Interviewer: The target is an ABC transporter substrate-binding protein from Gammaproteobacteria, possibly just one domain: SDLLLMTTLIDPRHMLVLGPNCLFQEVLDEYGIVNAWQGETNFWGSTAVSIDRLAMYKEADVICFDHGNSTDMNALMATPLWQAMPFVRAGRFHR

The starting binder is a nanobody, numbered sequentially along its chain: EVQLVESGGGLVQAGGSLRLSCVASGIGANFANMAWYRQPPGNERDWVATIIGERLFYADSVKGRFTVSRDNAKNTLYLQMNSLEPEDTATYYCWDYHRFIWGQGTLVTVSS

The predicted pose of the binder on its target:
Amino acid sequence: SDLLLMTTLIDPRHMLVLGPNCLFQEVLDEYGIVNAWQGETNFWGSTAVSIDRLAMYKEADVICFDHGNSTDMNALMATPLWQAMPFVRAGRFHR
Amino acid sequence: EVQLVESGGGLVQAGGSLRLSCVASGIGANFANMAWYRQPPGNERDWVATIIGERLFYADSVKGRFTVSRDNAKNTLYLQMNSLEPEDTATYYCWDYHRFIWGQGTLVTVSS
Repeated sequence: SDLLLMTTLIDPRHMLVLGPNCLFQEVLDEYGIVNAWQGETNFWGSTAVSIDRLAMYKEADVICFDHGNSTDMNALMATPLWQAMPFVRAGRFHR
Repeated sequence: EVQLVESGGGLVQAGGSLRLSCVASGIGANFANMAWYRQPPGNERDWVATIIGERLFYADSVKGRFTVSRDNAKNTLYLQMNSLEPEDTATYYCWDYHRFIWGQGTLVTVSS
């Protein structure tokens, strides 16, 4: 599917999710990719969510933007919780 | 186009305080989605604190000692650092989650 959830790591337990008003949305629209986030966002079109809420995105591809916090992200990716995420098990997580 | 510039770093004795500032040049007065990171000498960059809208997040190592705030009238993000310890010695950077840009850094040295 062309459904994408765009994220970046905040802390070991939270992700920032970028909704349809983010700077990247125009690029997604150009390629016919649908932003998977349908909830409320703040002024800049994003919101903080706990990592366990990501499990509800069973059919979306999930991308995580790296901004120089690789150690925390590597540690998260090594956990059993992360490895059990539906999008991870389905091979739809991208970094 | 948009640049982030940190300031307020310096040498301070353990137990002391500093306030760092991060100022954005140009566009958009709103610092809704920002973070502070620090890079100790010879180490990787560590997360310090994040502000997303009205929500605040702090690393366990700084909780209770550091406070993030912003002043939209001045287009400035602040990091108030109290009860400083030698382990807080690092170059401190601000990060803009909306624009995916880093500031240039300001050095904080905490002497024992």

Where do they meet?

Designer: The target offers a hydrophobic surface including I10, L16, L18, L23, F24, W44 and F65, alongside polar N42, H67 and T71. The nanobody covers it with its CDR loops and part of its framework. All structures and outcomes here are computed, and none is measured. Each mutant is compared with the reference, the best design so far.

Interviewer: What about G to D at position 53 with H to V at 98? Binder G53 grazes target N42, and H98 rests on target L23 and W44.

Designer: Predicted affinity rises, and this mutant becomes the reference. D53 hydrogen-bonds to N42 and V98 keeps both partners, though binder A32 leaves W44. The added bond or the more hydrophobic valine could be responsible.

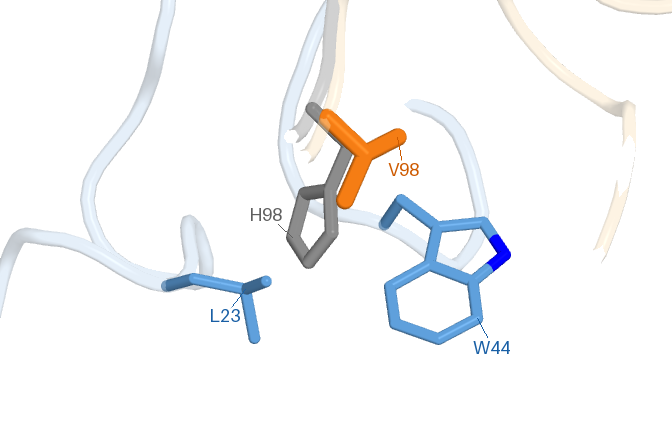
H to V at 98 beside target L23 and W44, with the old side chain gray, the new orange and the target blue. These views use one predicted model apiece and draw its polar contacts as dashes; some don't hold up in repeat predictions, and the text doesn't count them.

Interviewer: And W to K at 95 with F to G at 100? In CDR3, W95 lies against target H67, and F100 against target L18, F24 and F65.

Designer: Predicted affinity falls sharply, with no reliable pose. Removing both rings probably strips away important packing.

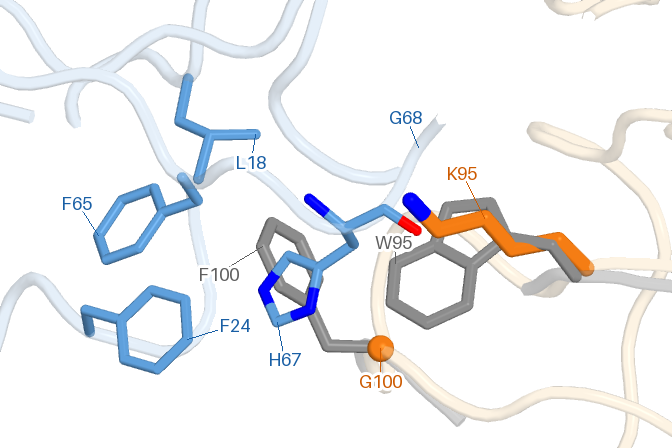
Changes at 95 and 100 near target L18, F24, F65 and H67.

Interviewer: F to L at 57, in CDR2? The ring contacts target I10, H14 and A48.

Designer: That is predicted to impair binding. Leucine only brushes I10, D11 and H14, although binder A32 regains W44. A broad ring seems to fill this spot better.

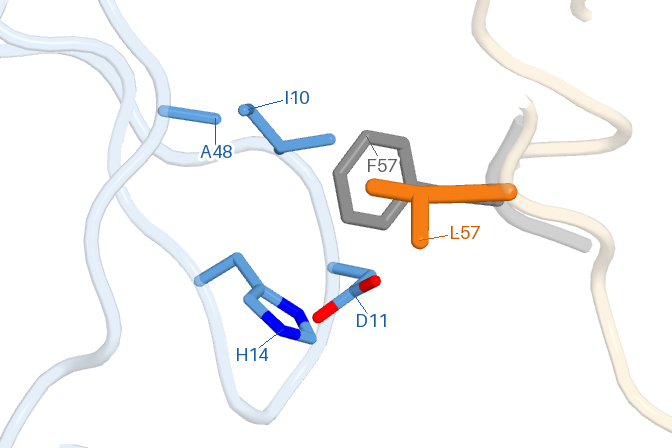
F to L at 57 near target I10, H14 and A48.

Interviewer: I to T at 52 with Y to R at 97? Both old residues touch target L16, and Y97 also meets target T8.

Designer: Predicted affinity falls steeply, and no dependable pose emerges. Both changes put more polar groups beside a leucine, so either could be at fault.

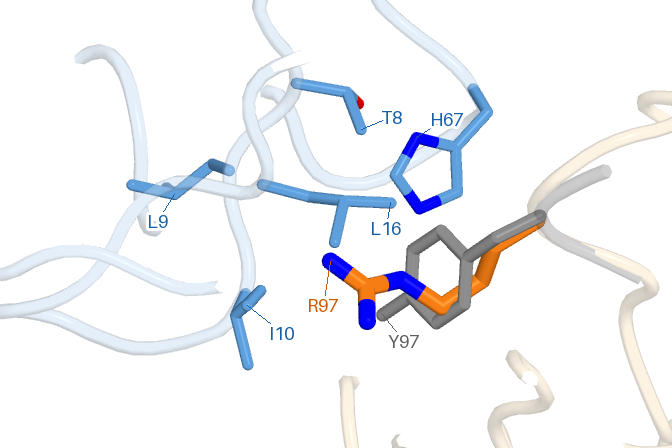
Y to R at 97, overlaid on the reference pose, near target T8 and L16.

Interviewer: I to V at 52, next to target L16, with F to W at 57, over target I10, H14 and A48?

Designer: Predicted affinity holds level, so the reference stays. The packing partners remain, W57 hydrogen-bonds to H14, and binder W47 bonds to the backbone of I10. Preserving hydrophobic and aromatic character seems sufficient, and the extra bonds bring no net gain.

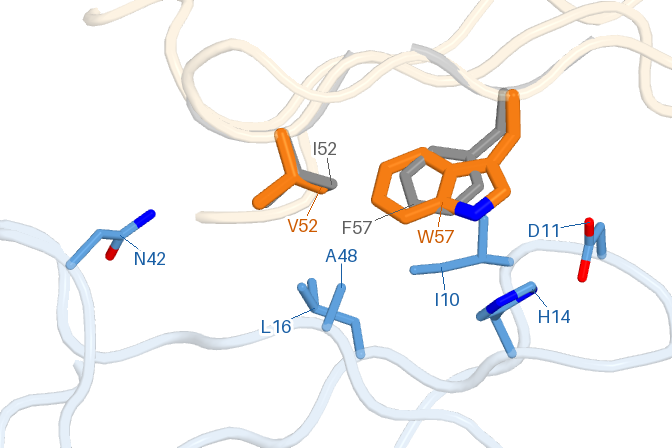
Changes at 52 and 57 near target I10, H14, L16 and A48.

Interviewer: What about Y to R at 97 alone, replacing the ring against target T8 and L16?

Designer: It is predicted to impair binding severely, with no reliable pose. This change could therefore account for the earlier pair's result by itself. Burying a charge against leucine is probably costly.

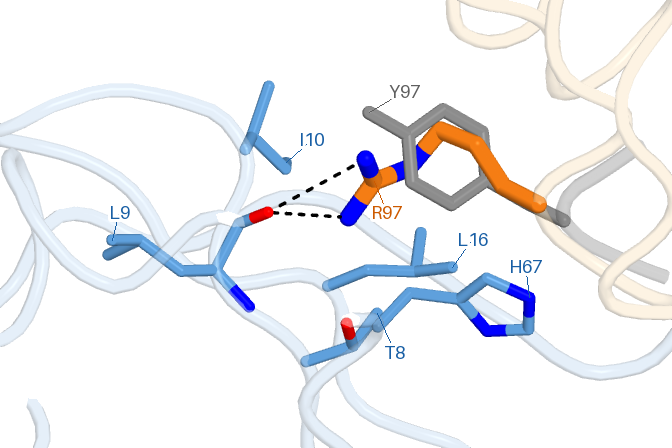
Y to R at 97 near target T8, I10 and L16.

Interviewer: In CDR1, N to S at 30 with N to D at 33? N30 packs and hydrogen-bonds with target W44, while N33 bonds to target N42 and S46.

Designer: Predicted affinity is essentially unchanged, and neither is kept. The new residues make the same contacts, so similar small polar groups appear interchangeable here.

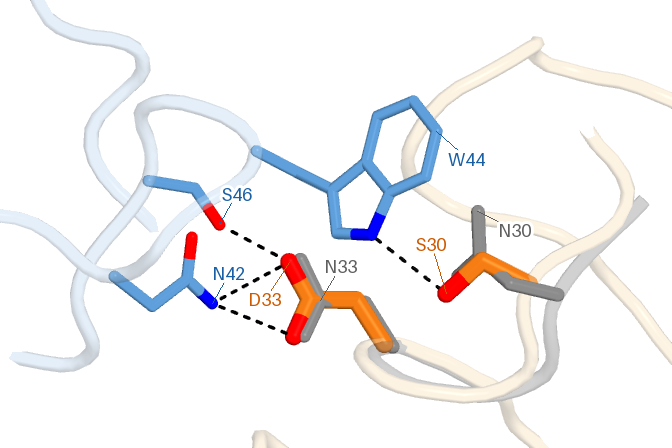
Changes at 30 and 33 near target N42, W44 and S46.

Interviewer: V to F at 98, beside target L23 and W44, with F to E at 100, against target L18, F24 and F65?

Designer: Predicted affinity falls a long way, leaving no trustworthy pose. Glutamate is a poor match for that oily cluster, though crowding at 98 could contribute.

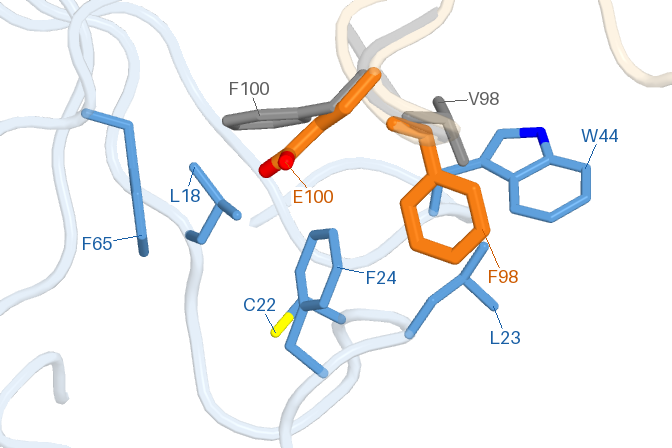
Changes at 98 and 100, overlaid on the reference pose, near target L23, F24, W44 and F65.

Interviewer: T to E at 50 with R to L at 55? T50 touches target I10, and R55 hydrogen-bonds to the backbone of target A48.

Designer: The pair is predicted to impair binding greatly, and the pose is uncertain. Glutamate may dislike the neighbouring isoleucine, and leucine's side chain cannot make arginine's bond.

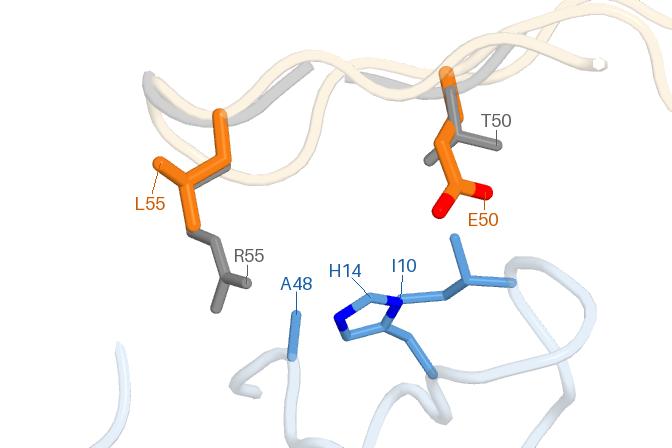
Changes at 50 and 55, overlaid on the reference pose, near target I10 and A48.

Interviewer: N to I at 30, where the amide bonds to target W44, with I to Y at 52, against target L16?

Designer: Predicted affinity falls. Y52 keeps L16, reaches target T47 and A48, and hydrogen-bonds to N42 and the backbone of S46 and T47. Binder W95 also bonds to H67. But I30 only packs against W44, and binder R55 loses its A48 bond. Those losses may outweigh the additions.

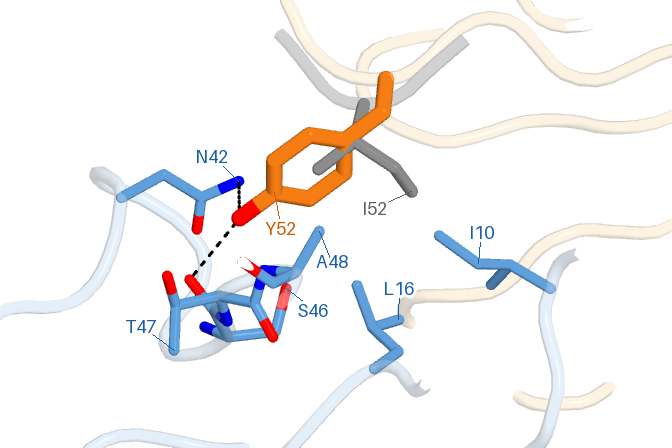
I to Y at 52 near target L16, N42, S46, T47 and A48.

Interviewer: F to I at 31? That CDR1 residue has no lasting contact with the target.

Designer: Predicted affinity rises, making this the reference. I31 has no lasting contact either, so contacts don't explain the gain. An effect on loop shape is possible.

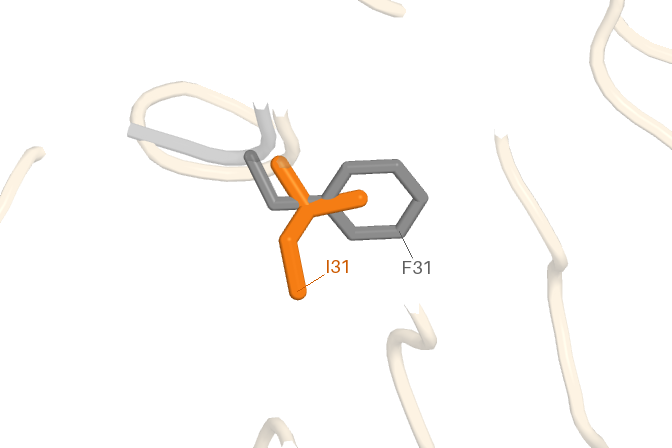
F to I at 31, with no target residue close enough to draw.

Interviewer: N to M at 33 with Y to F at 97? N33 bonds to target N42, and Y97 sits against target T8 and L16.

Designer: Predicted affinity barely moves, and the reference stands. M33 trades its bond for packing on target L16 and S46, while F97 keeps its partners and adds target H67. The tyrosine hydroxyl looks dispensable, at least in this pairing.

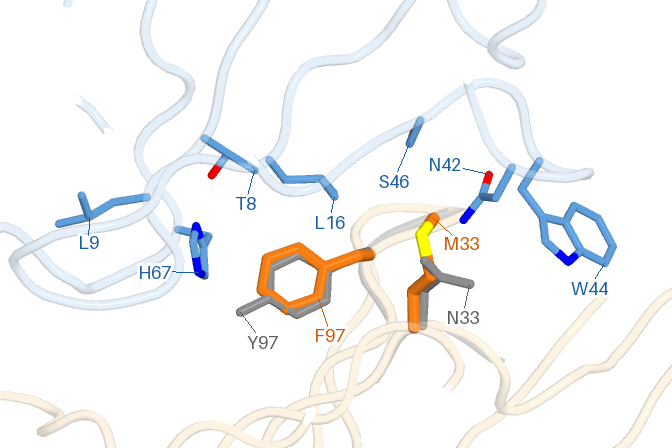
Changes at 33 and 97 near target T8, L16, S46 and H67.

Interviewer: V to T at 98 with R to N at 99? V98 packs against target L23 and W44, while R99 skims those and target F24.

Designer: Predicted affinity falls heavily. T98 only grazes its partners and N99 just brushes L23, though binder A32 returns to W44. Threonine is shaped like valine, so its polarity may be the problem, but the shorter residue at 99 could matter too.

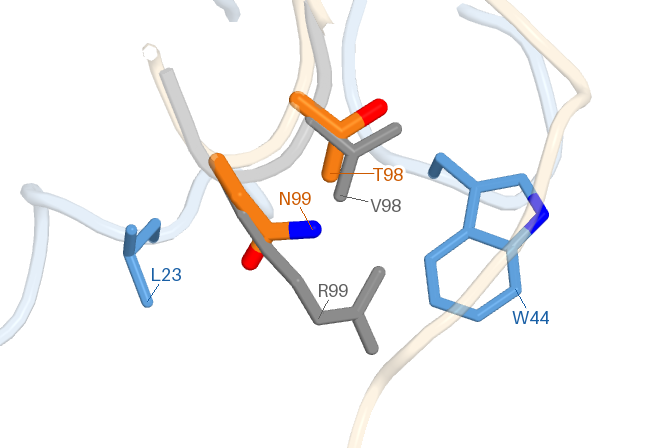
Changes at 98 and 99 near target L23 and W44.

Interviewer: W to Q at 95, against target H67, with Y to M at 97, against target T8 and L16?

Designer: Together they are predicted to impair binding badly, with no convincing pose. Flexible chains probably cannot replace the flat surfaces of those rings.

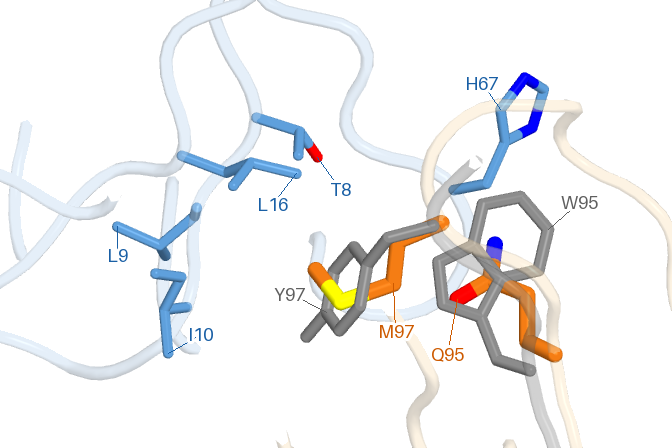
Changes at 95 and 97 near target T8, L16 and H67.

Interviewer: I to L at 52 with F to L at 100? I52 meets target L16, and F100 now touches target T8, L18, F24 and F65.

Designer: Predicted affinity falls. L52 keeps L16, but L100 retains only F24 and F65. Binder A32, R45 and W47 gain packing, while R55 loses its backbone bond. Leucine may be too small at 100, though the pairing leaves that unsettled.

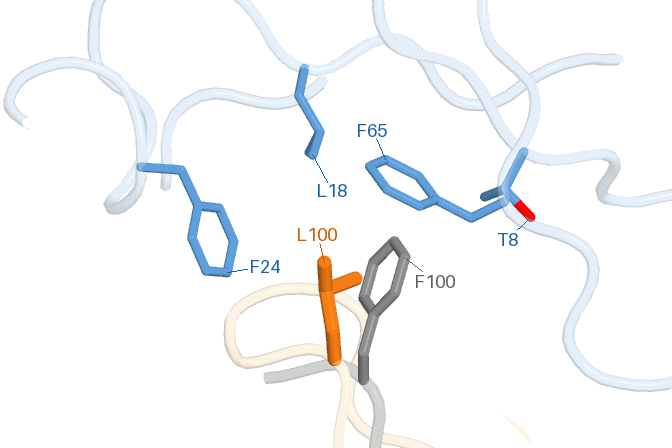
F to L at 100 near target T8, L18, F24 and F65.

Interviewer: G to F at 28 with A to S at 29? Neither CDR1 residue touches the target consistently.

Designer: This is predicted to improve binding, and it becomes the reference. F28 settles against target L23 and W44, S29 grazes W44, and binder I52 gains target A48. The ring's extra hydrophobic coverage is a plausible cause, although it isn't isolated.

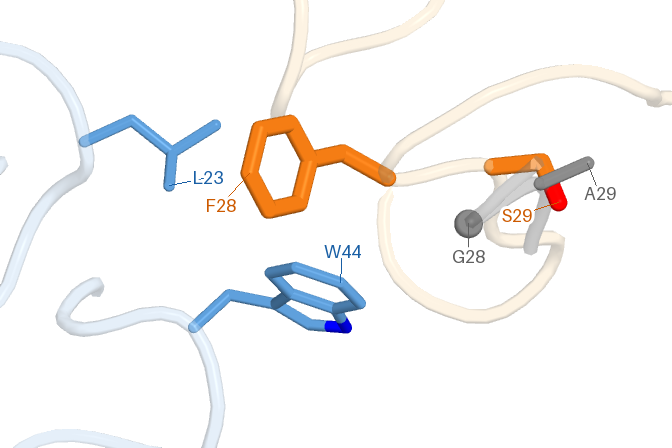
Changes at 28 and 29 near target L23 and W44.

Interviewer: F to R at 28, against target L23 and W44, with W to M at 95, against target H67?

Designer: Predicted affinity falls markedly. R28 merely skims W44, M95 still meets H67, and binder F100 loses target L18. Losing both rings may loosen the fit across the site.

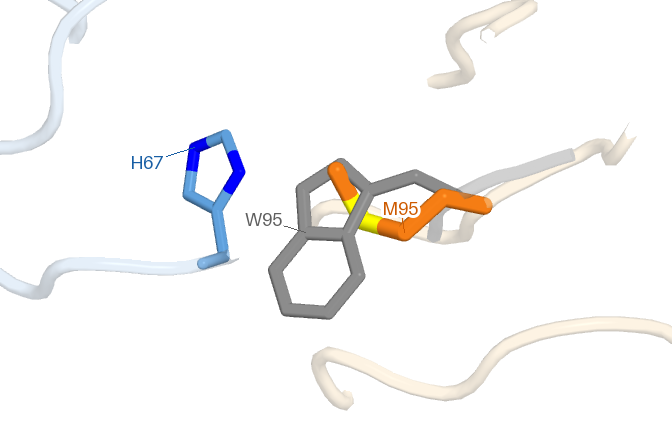
W to M at 95 beside target H67.

Interviewer: Which design comes out best overall?

Designer: The one carrying F28, S29, I31, D53 and V98. Its predicted affinity is far above the start's, with moderate confidence in the modelled interface. Its sequence is: EVQLVESGGGLVQAGGSLRLSCVASGIFSNIANMAWYRQPPGNERDWVATIIDERLFYADSVKGRFTVSRDNAKNTLYLQMNSLEPEDTATYYCWDYVRFIWGQGTLVTVSS

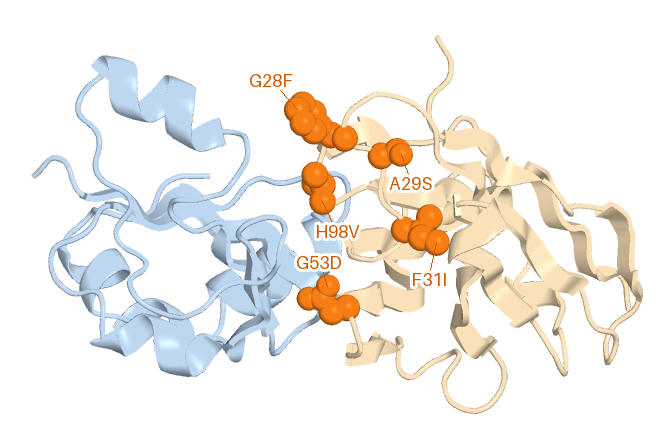
The final complex, with the target pale blue, the binder pale orange and changed side chains as orange spheres.

Interviewer: So what does this target want?

Designer: The predictions favor aromatic rings on its hydrophobic surface: binder 57 over target I10 and H14, 97 against T8 and L16, and 100 against L18, F24 and F65. They also favor tryptophan at 95 against target H67, and F28 with V98 around target L23 and W44, though those changes only come in pairs. A compact hydrophobic residue suits 52, and isoleucine is preferred to phenylalanine at 31.

Around this packing, the best design hydrogen-bonds through binder N33 and D53 to target N42, R55 to the A48 backbone, and framework Y37 and E44 to H67 and T71. Positions 30 and 33 allow some variation. The predictions argue against placing charges on the hydrophobic surface, shrinking the central rings, or assuming that more hydrogen bonds make a better design.